# Remodelling a Minibinder Interface on a Bacterial Exonuclease Domain

## Target and starting design

The most distinctive residue of this site is an aspartate, which sits close to a second aspartate and gives the surface a strongly acidic patch. The target is an exonuclease domain-containing protein from Bacteria, and exonucleases commonly use such acidic residues to hold catalytic metal ions. The binder is a 64-residue minibinder.

Target sequence: MSFDPRRQQVVEQALQWINEKPVFLDTETTGLDKNAEIIEIAVIDQDGSTLFESFVRPYRPIPPDLTAIHQIENSMVKNAPTFPVVWASLRSLILDRKVAVYNAEFDLRMMRQSYEVYKLPWKERLSTFDVMKLYAAYRGQWDQARRAYRFFKLEEAGQSMNIPLPNSHRAADDARLTRALLYKIAGLNY

Starting binder sequence: MKYNFKENFKKYSEEEKLSILNELYEMGYVTKLEKKMYAKGIEEGDDDLIEKLADVYEDFMRMR

Here is the predicted structure of the unmutated complex.
Amino acid sequence: MSFDPRRQQVVEQALQWINEKPVFLDTETTGLDKNAEIIEIAVIDQDGSTLFESFVRPYRPIPPDLTAIHQIENSMVKNAPTFPVVWASLRSLILDRKVAVYNAEFDLRMMRQSYEVYKLPWKERLSTFDVMKLYAAYRGQWDQARRAYRFFKLEEAGQSMNIPLPNSHRAADDARLTRALLYKIAGLNY
Amino acid sequence: MKYNFKENFKKYSEEEKLSILNELYEMGYVTKLEKKMYAKGIEEGDDDLIEKLADVYEDFMRMR
Repeated sequence: MSFDPRRQQVVEQALQWINEKPVFLDTETTGLDKNAEIIEIAVIDQDGSTLFESFVRPYRPIPPDLTAIHQIENSMVKNAPTFPVVWASLRSLILDRKVAVYNAEFDLRMMRQSYEVYKLPWKERLSTFDVMKLYAAYRGQWDQARRAYRFFKLEEAGQSMNIPLPNSHRAADDARLTRALLYKIAGLNY
Repeated sequence: MKYNFKENFKKYSEEEKLSILNELYEMGYVTKLEKKMYAKGIEEGDDDLIEKLADVYEDFMRMR
């Protein structure tokens, strides 16, 4: 196998991130638009255990096309706490931690939108590691039109790295797969 | 599955489609040129471009 300094730098970055003992976060949502909201959130600790897992009751109903992806129906979330209530329980578990996410900008935006729909100011700053961008650099397929490495679906990344964990589009499973992917990039067992 | 992204995406309002497009652009999933192309397609009711955008949106939502 030929030596690749870029890939070696990515491996070393993964090792450094793991050494910072991050948590792994994933969310499921009602979509992507300016009104989209979190409907499920999970946080997996560095050792793979569940720190937090909850459904979230959205202000607006779940569109059917999103239910087709994550299998979360309105009936499943109708009695769940709202995002400000969920955040009140969650924040102390993660504010002082590095938070690894597959596409961190998405989940950070969804947290802000889900909080602000209740006319509450979002003032939180999370320190995040974006595993999607790390894996993209690991694969090294430059996309000139986007001036970035090609992004890969989490399922594709897991399969390519021979990780038998599911990408079920449910928050805890996807957070565990993200964790496994980070460890595999670093050349470690998970 | 009885619902799919193309069928449901076409039902979104023009404002909703443009909002989704803008978020895809801001997250780096579409380029500036692609954003301009898709926005024109939405405004003109170009079914082919709207369906292609629906595929991009589904691909993004299945990213993780």

The two aspartates are the target's Asp26 and Asp107, and the binder's C-terminal Arg64 forms salt bridges with both. Around them, the target offers a greasy strip (Leu32, Phe106, Met132, Phe152), a ridge around Pro64, Asp65 and Ile69, and the basic residues Lys34, Arg109, Arg146 and Lys153. The binder meets these with helix 1 (Phe5, Asn8), helix 2 (Glu15 to Met27), a loop around Tyr29, Glu34 on helix 3, and helix 4 (Tyr57 to Met63).

All structures and outcomes are computed, not measured: each change in binding reflects how a structure prediction model rates that variant's interface. Each mutant is compared with the template, the best design so far.

## F5Y + M63F

When F5Y + M63F is applied, contact with the target is predicted to weaken greatly, and the template is kept. In the template, Phe5 on helix 1 lies against the target's Asp65 and Ile69, while Met63, near the end of helix 4, touches Met132, Phe152 and Lys153 and shares a backbone hydrogen bond with Leu154. The model finds no reliable placement for the mutant, so there are no new contacts to explain the loss, and the pair leaves the blame unassigned.

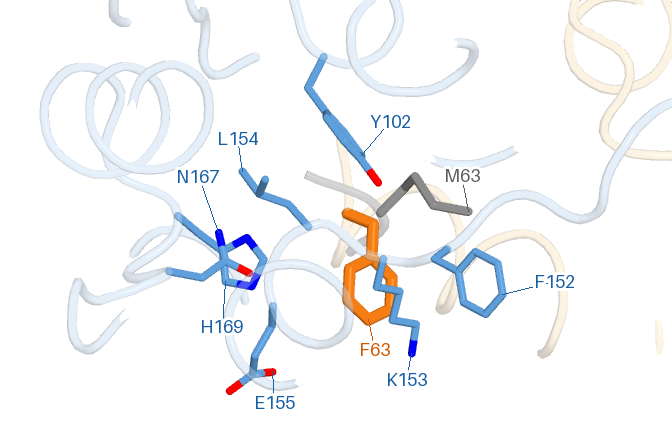
Close-up of M63F, with the variant laid onto the earlier design's pose: old side chain gray, new one orange, and target residues, including Tyr102, Phe152, Lys153 and Leu154, blue. The close-ups each come from a single predicted structure, whose polar contacts are dashed; only those that persist from model to model count as bonds in the text.

## M63L

The predicted binding of M63L is unchanged relative to the template, which stays in place. Leu63 keeps its contact with the target's Met132 and Lys153 and the backbone hydrogen bond with Leu154, but gives up Phe152. Elsewhere, the binder's Arg64 now also touches Tyr102. Leucine is nonpolar and close to methionine in size, which probably explains why the swap costs so little.

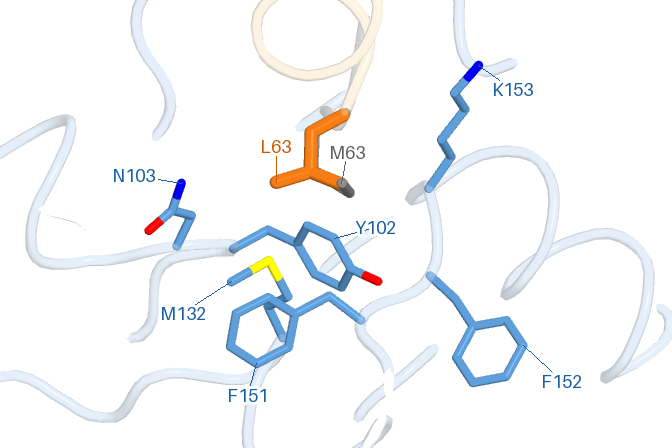
Close-up of M63L with the target's Tyr102, Asn103, Met132, Phe151, Phe152 and Lys153.

## E58F

Summed up in a word, E58F is predicted to be better, and it is carried into the template. Glu58 on helix 4 has no steady partner on the target, whereas Phe58 rests against Asp65. Phe5 also gains contact with Ala68, although Asn8 loses its contact with Asp65. A likely reason is that the mutation removes a negative charge near an acidic residue and supplies a broad aromatic surface instead.

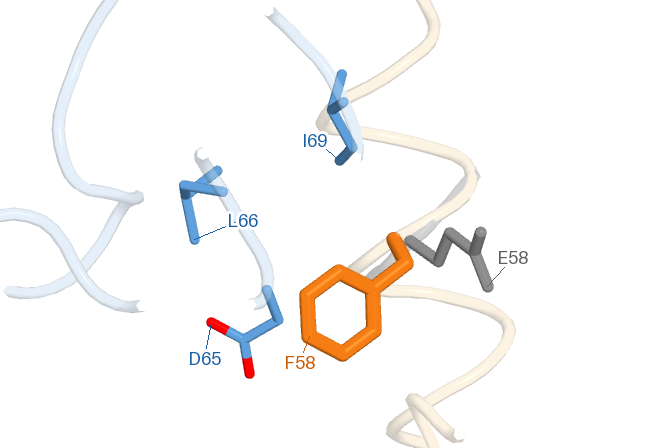
Close-up of E58F with the target's Asp65, Leu66 and Ile69.

## M1V + E34L

Judged against the template, M1V + E34L confers much diminished predicted binding, and it is not carried forward. Residue 1 has no steady contact before or after. Glu34 on helix 3 forms a salt bridge with the target's Arg146, and Leu34 makes no steady contact. Nearby, Tyr29 loses its backbone hydrogen bond to Arg146, Thr31 its contact with the same arginine, and Met27 its contact with Arg109. Leucine may suit this spot poorly because it is nonpolar beside a charged residue, but the two mutations are not separated.

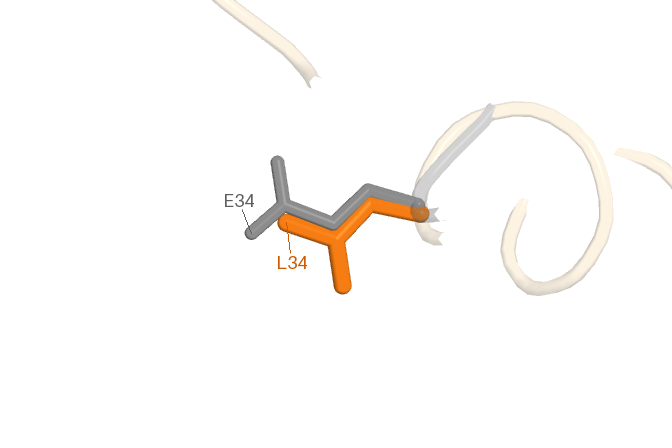
Close-up of E34L, with the old binder laid onto the new pose; no target residue is close enough to be drawn.

## G28P

When G28P is applied, contact with the target is predicted to weaken greatly, so the template is unchanged. Gly28 sits in the loop after helix 2 and makes only marginal contact with the target's Arg146; Pro28 makes equally slight contact with Phe151. The larger difference is next door, where Met27 loses Leu32 and Arg109. Proline is far more rigid than glycine, and this stiffness probably disturbs the loop and its neighbour.

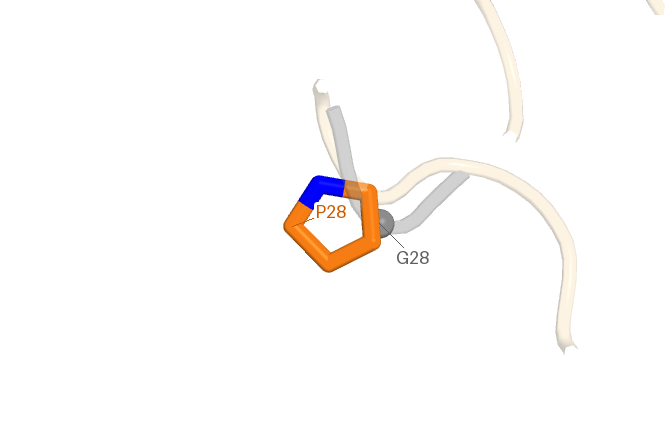
Close-up of G28P; no target residue is close enough to be drawn.

## F5R + F60Y

Predicted binding of F5R + F60Y is far weaker than that of the template, which is retained. Phe5 lies against the target's Asp65, Ala68 and Ile69, and Arg5 holds none of them steadily. On helix 4, Tyr60 keeps Phe60's contacts with Leu32 and Phe106 and adds a hydrogen bond to Asn103. Tyr3 also loses its side-chain hydrogen bond to the backbone of Asp65. Replacing a nonpolar ring with a charged chain at position 5 is the more plausible cause, though the pair cannot prove it.

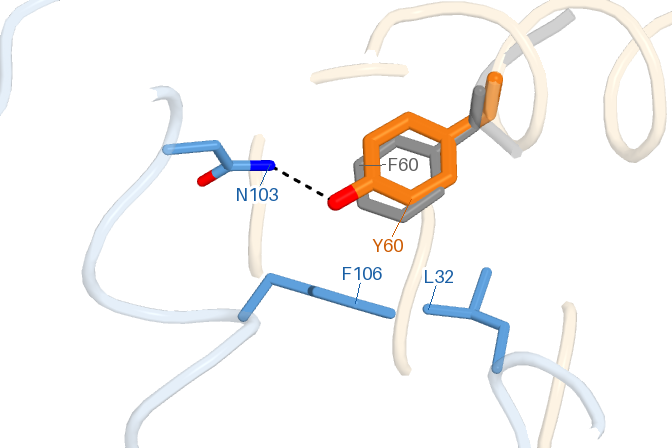
Close-up of F60Y with the target's Leu32, Asn103 and Phe106.

## Y12H

In a word, Y12H is predicted to be worse, and the template stands. Tyr12, in the loop between helices 1 and 2, hydrogen-bonds to the target's Asp65, and His12 does the same. The losses lie elsewhere: Tyr3's hydrogen bond to the Asp65 backbone, Phe5's contact with Ala68 and Met27's with Arg109. Asn8 and Phe58 gain some contact with the Pro64 to Ile69 ridge. Histidine's smaller ring may support the neighbours less well, but the contacts only partly explain the result.

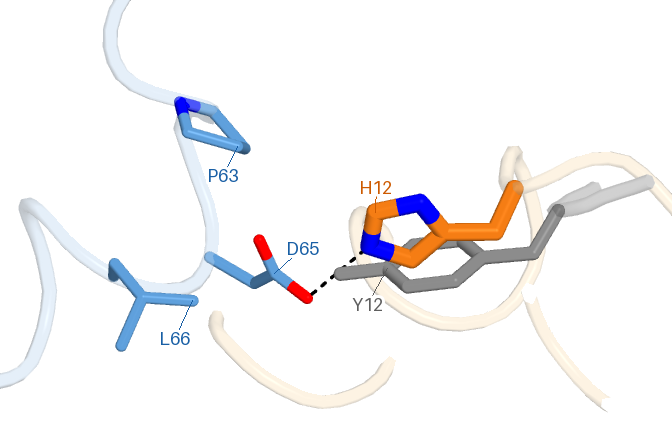
Close-up of Y12H with the target's Pro63, Asp65 and Leu66.

## Y29F

Judged against the template, Y29F confers improved predicted binding, and it becomes part of the template. In the loop after helix 2, residue 29 keeps its backbone hydrogen bond to the target's Arg146, while the Phe29 side chain now lies against Met132 and Phe151. Met63 and Arg64 also gain contacts with Tyr102, although Met27 loses Arg109 and Met63 loses Phe152. Removing the polar hydroxyl probably suits these nonpolar neighbours.

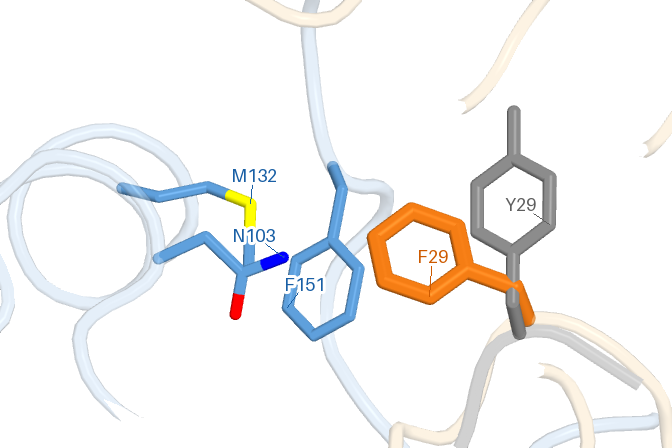
Close-up of Y29F with the target's Asn103, Met132 and Phe151.

## E23S + M27L

When E23S + M27L is applied, contact with the target is predicted to strengthen, and both mutations enter the template. On helix 2, Glu23 forms a salt bridge with the target's Arg109 and touches Leu32. Ser23 gives up the arginine, keeps Leu32 and makes a side-chain hydrogen bond to its backbone. Leu27 keeps Glu105 and Phe106 but not Leu32, and Tyr12 gains contact with Asp65. The new hydrogen bond may offset the lost salt bridge, especially as Glu26 still pairs with Arg109. The share of each mutation is unknown.

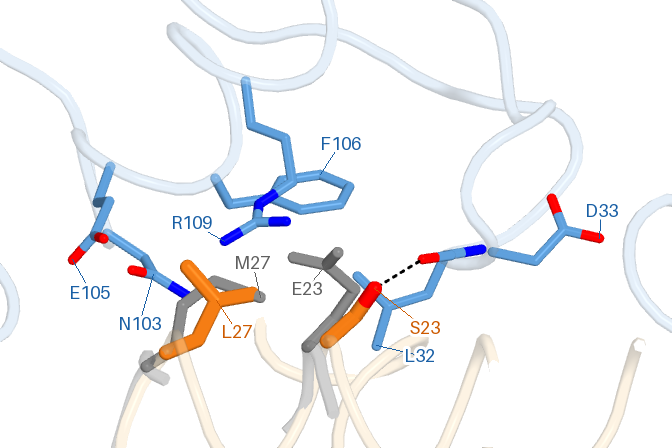
Close-up of E23S and M27L with the target's Leu32, Asp33, Asn103, Glu105, Phe106 and Arg109.

## L24V

Predicted binding of L24V is unchanged relative to the template, which is kept. Leu24 on helix 2 lies against the target's Leu32, while the shorter Val24 only grazes it. Tyr12 also loses its contact with Asp65, though not its hydrogen bond. Valine remains nonpolar, which may be enough here.

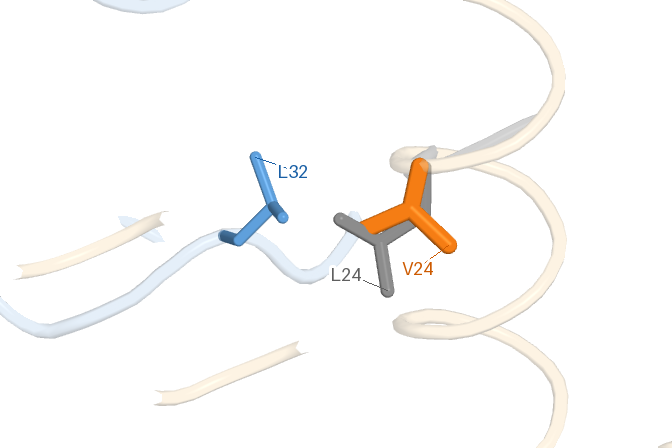
Close-up of L24V with the target's Leu32.

## F5Y

In a word, F5Y is predicted to be neutral, and the template does not change. Tyr5 retains only slight contact with the target's Asp65 and loses Ala68 and Ile69. Tyr3's hydrogen bond to the Asp65 backbone, Tyr12's contact with Asp65 and Arg64's side-chain hydrogen bond to Thr27 also disappear. These losses would suggest a penalty, so the contacts do not explain the result. Tyrosine does preserve the aromatic ring. Because F5Y alone is tolerated here, M63F becomes the likelier burden in the earlier pair, although the template has since changed.

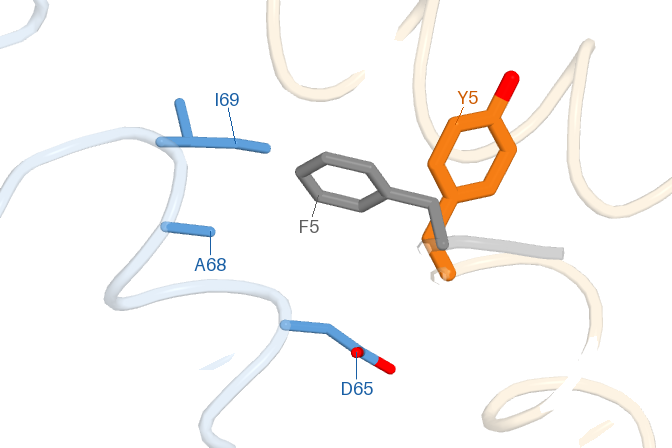
Close-up of F5Y with the target's Asp65, Ala68 and Ile69.

## E26R

Judged against the template, E26R confers no change in predicted binding and is not adopted. Glu26 on helix 2 forms a salt bridge with the target's Arg109; Arg26 instead places a like charge near it. Repulsion would be expected to hurt, and the contacts do not show why it does not. This salt bridge may contribute little.

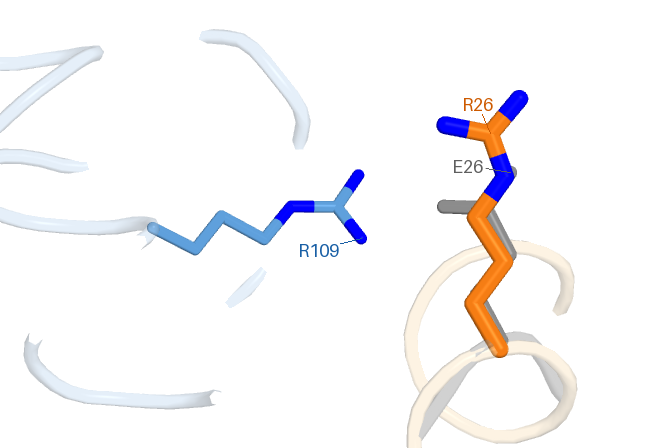
Close-up of E26R with the target's Arg109.

## E34Q

When E34Q is applied, contact with the target is predicted to persist at the same strength, and the template remains. Gln34 loses the salt bridge with the target's Arg146 and gains no steady contact. The backbone hydrogen bond to Arg146 passes from Phe29 to Gly28. Glutamine is uncharged but still polar, which may be why it is tolerated beside the arginine.

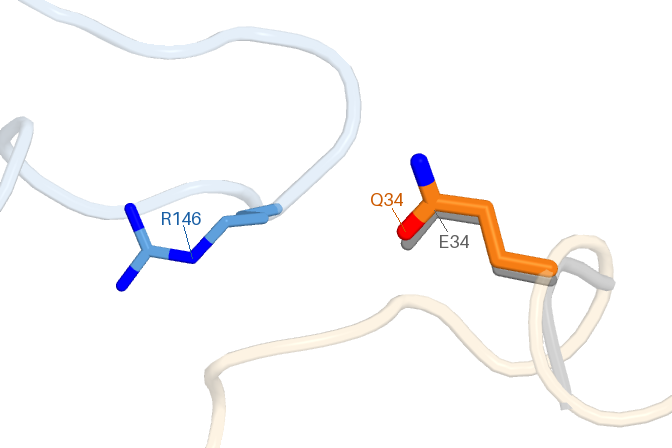
Close-up of E34Q with the target's Arg146.

## E34L + F58W

Predicted binding of E34L + F58W is weaker than that of the template, which is retained. Leu34 again lacks a steady partner. Trp58 reaches more of the target than Phe58 does, touching Leu66 and Ile69 as well as Asp65. Arg64 loses its hydrogen bond to Thr27 and its contact with Leu154, while Arg62 comes near the like-charged Lys153. Extra aromatic contact does not rescue the pair. Nonpolar Leu34 is a plausible cause, but F58W is never tested alone.

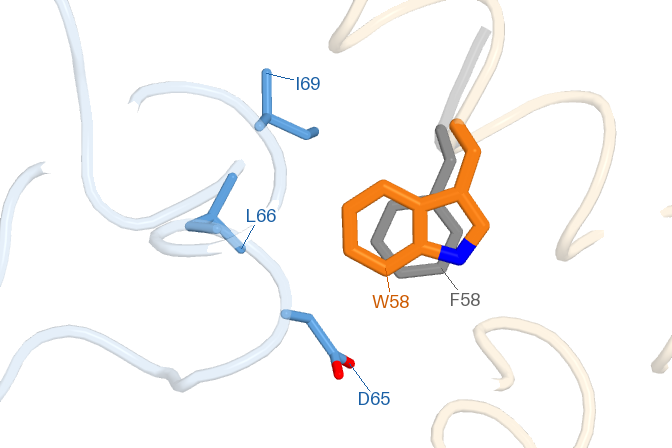
Close-up of F58W with the target's Asp65, Leu66 and Ile69.

## E26K

In a word, E26K is predicted to be neutral, and it is not carried forward. Lys26 replaces the salt bridge to the target's Arg109 with marginal contact to Arg109 and Glu105. As with E26R, reversing the charge has no predicted cost, which again suggests that this position carries little of the interface.

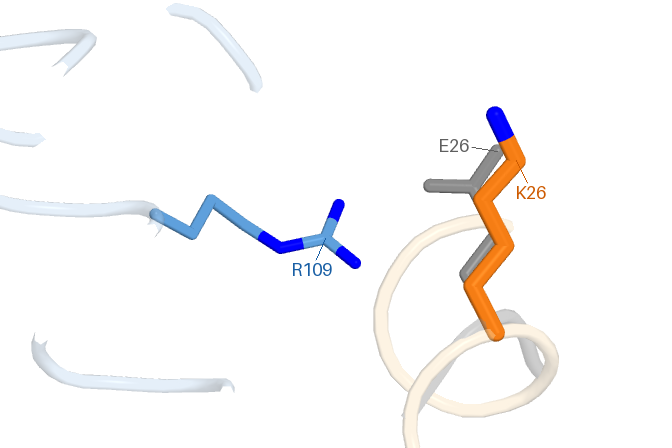
Close-up of E26K with the target's Arg109.

## E16Y

Judged against the template, E16Y confers no change in predicted binding, and Glu16 stays. Glu16 on helix 2 sits near the like-charged Asp33 of the target, and Tyr16 rests against that residue instead. Glu26 gains contact with Arg109, while Tyr12 loses its contact with Asp65. Relief of the charge clash may be balanced by this loss.

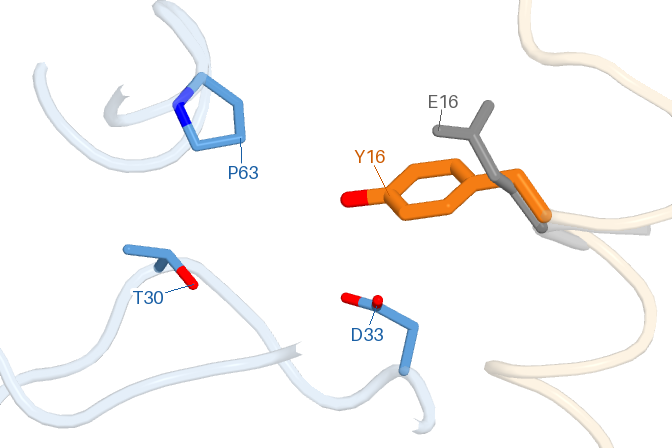
Close-up of E16Y with the target's Thr30, Asp33 and Pro63.

## M63L + R64K

When M63L + R64K is applied, contact with the target is predicted to hold steady, so the template is kept. Leu63 retains Met132, Lys153 and the backbone hydrogen bond with Leu154, exchanging Tyr102 for Asn103. Lys64 keeps the salt bridges with Asp26 and Asp107, but loses the hydrogen bonds to Thr27 and the contact with Phe106. The preserved positive charge probably matters most.

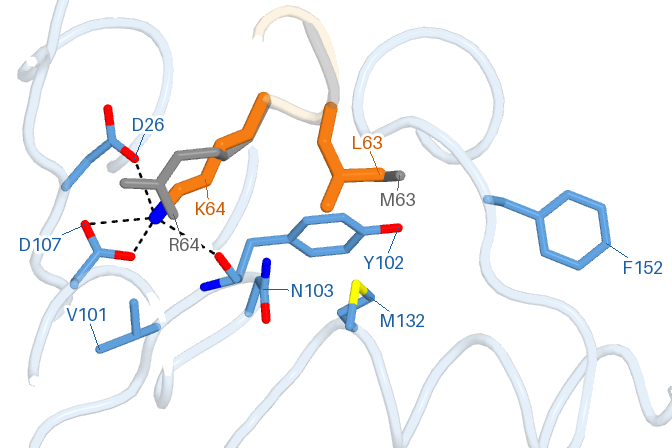
Close-up of M63L and R64K with the target's Asp26, Val101, Tyr102, Asn103, Asp107, Met132 and Phe152.

## R64K

Predicted binding of R64K is unchanged relative to the template, which keeps Arg64. Lys64 again pairs with both target aspartates, and it retains the side-chain hydrogen bond to the Tyr102 backbone and its own backbone hydrogen bond to His169. It touches Phe106 and Leu154 but loses the hydrogen bonds to Thr27. Either positive residue appears to satisfy the acidic patch.

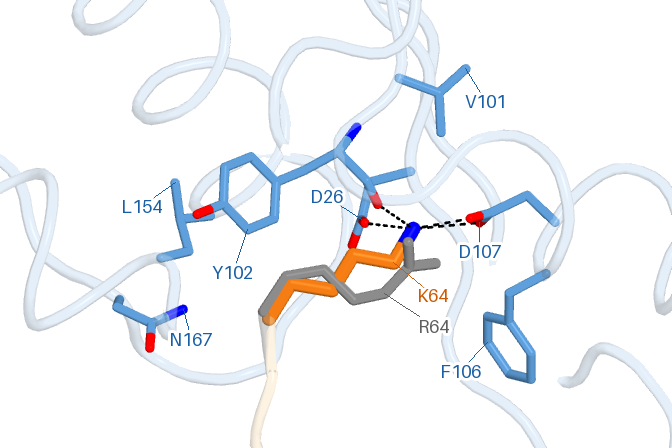
Close-up of R64K with the target's Asp26, Val101, Tyr102, Phe106, Asp107, Leu154 and Asn167.

## The overall best design

The best design combines E58F, Y29F, E23S and M27L. Its predicted binding is far better than that of the starting design, and its modelled interface is confident. Whether it binds in reality is unknown.

Final binder sequence: MKYNFKENFKKYSEEEKLSILNSLYELGFVTKLEKKMYAKGIEEGDDDLIEKLADVYFDFMRMR

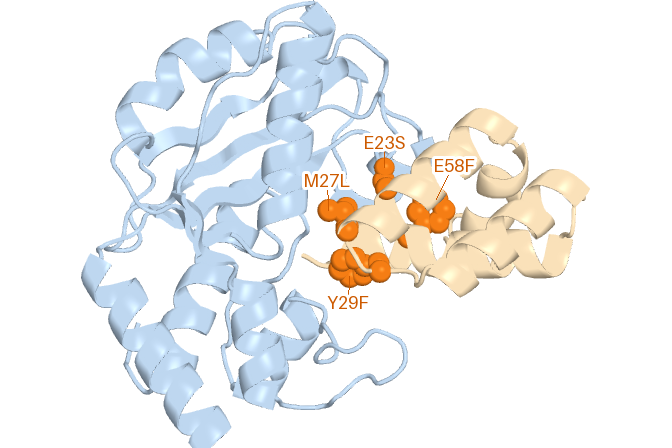
The whole final complex, target pale blue and binder pale orange, with the side chains that differ from the start as orange spheres.

## What this target wants from a binder

The predictions favor a positive residue at position 64, facing Asp26 and Asp107; arginine and lysine score alike. They favor phenylalanine at position 58, beside Asp65, and at position 29, beside Met132 and Phe151. Position 5 accepts either phenylalanine or tyrosine, while arginine appears only in a pair that fares badly. Position 12 favors tyrosine over histidine.

On helix 2, Ser23 and Leu27 are favored together, without evidence for either alone. Valine is tolerated at position 24. Positions 16 and 26 are permissive, so a salt bridge drawn in a model is not proof of a large contribution.

At position 63, leucine matches methionine, while phenylalanine is suspect but was tried only alongside F5Y. At position 34, a polar side chain seems wise: glutamine is neutral, and leucine occurs in two pairs that lose. The clearest single change to avoid is proline at position 28, where the loop appears to need glycine's flexibility.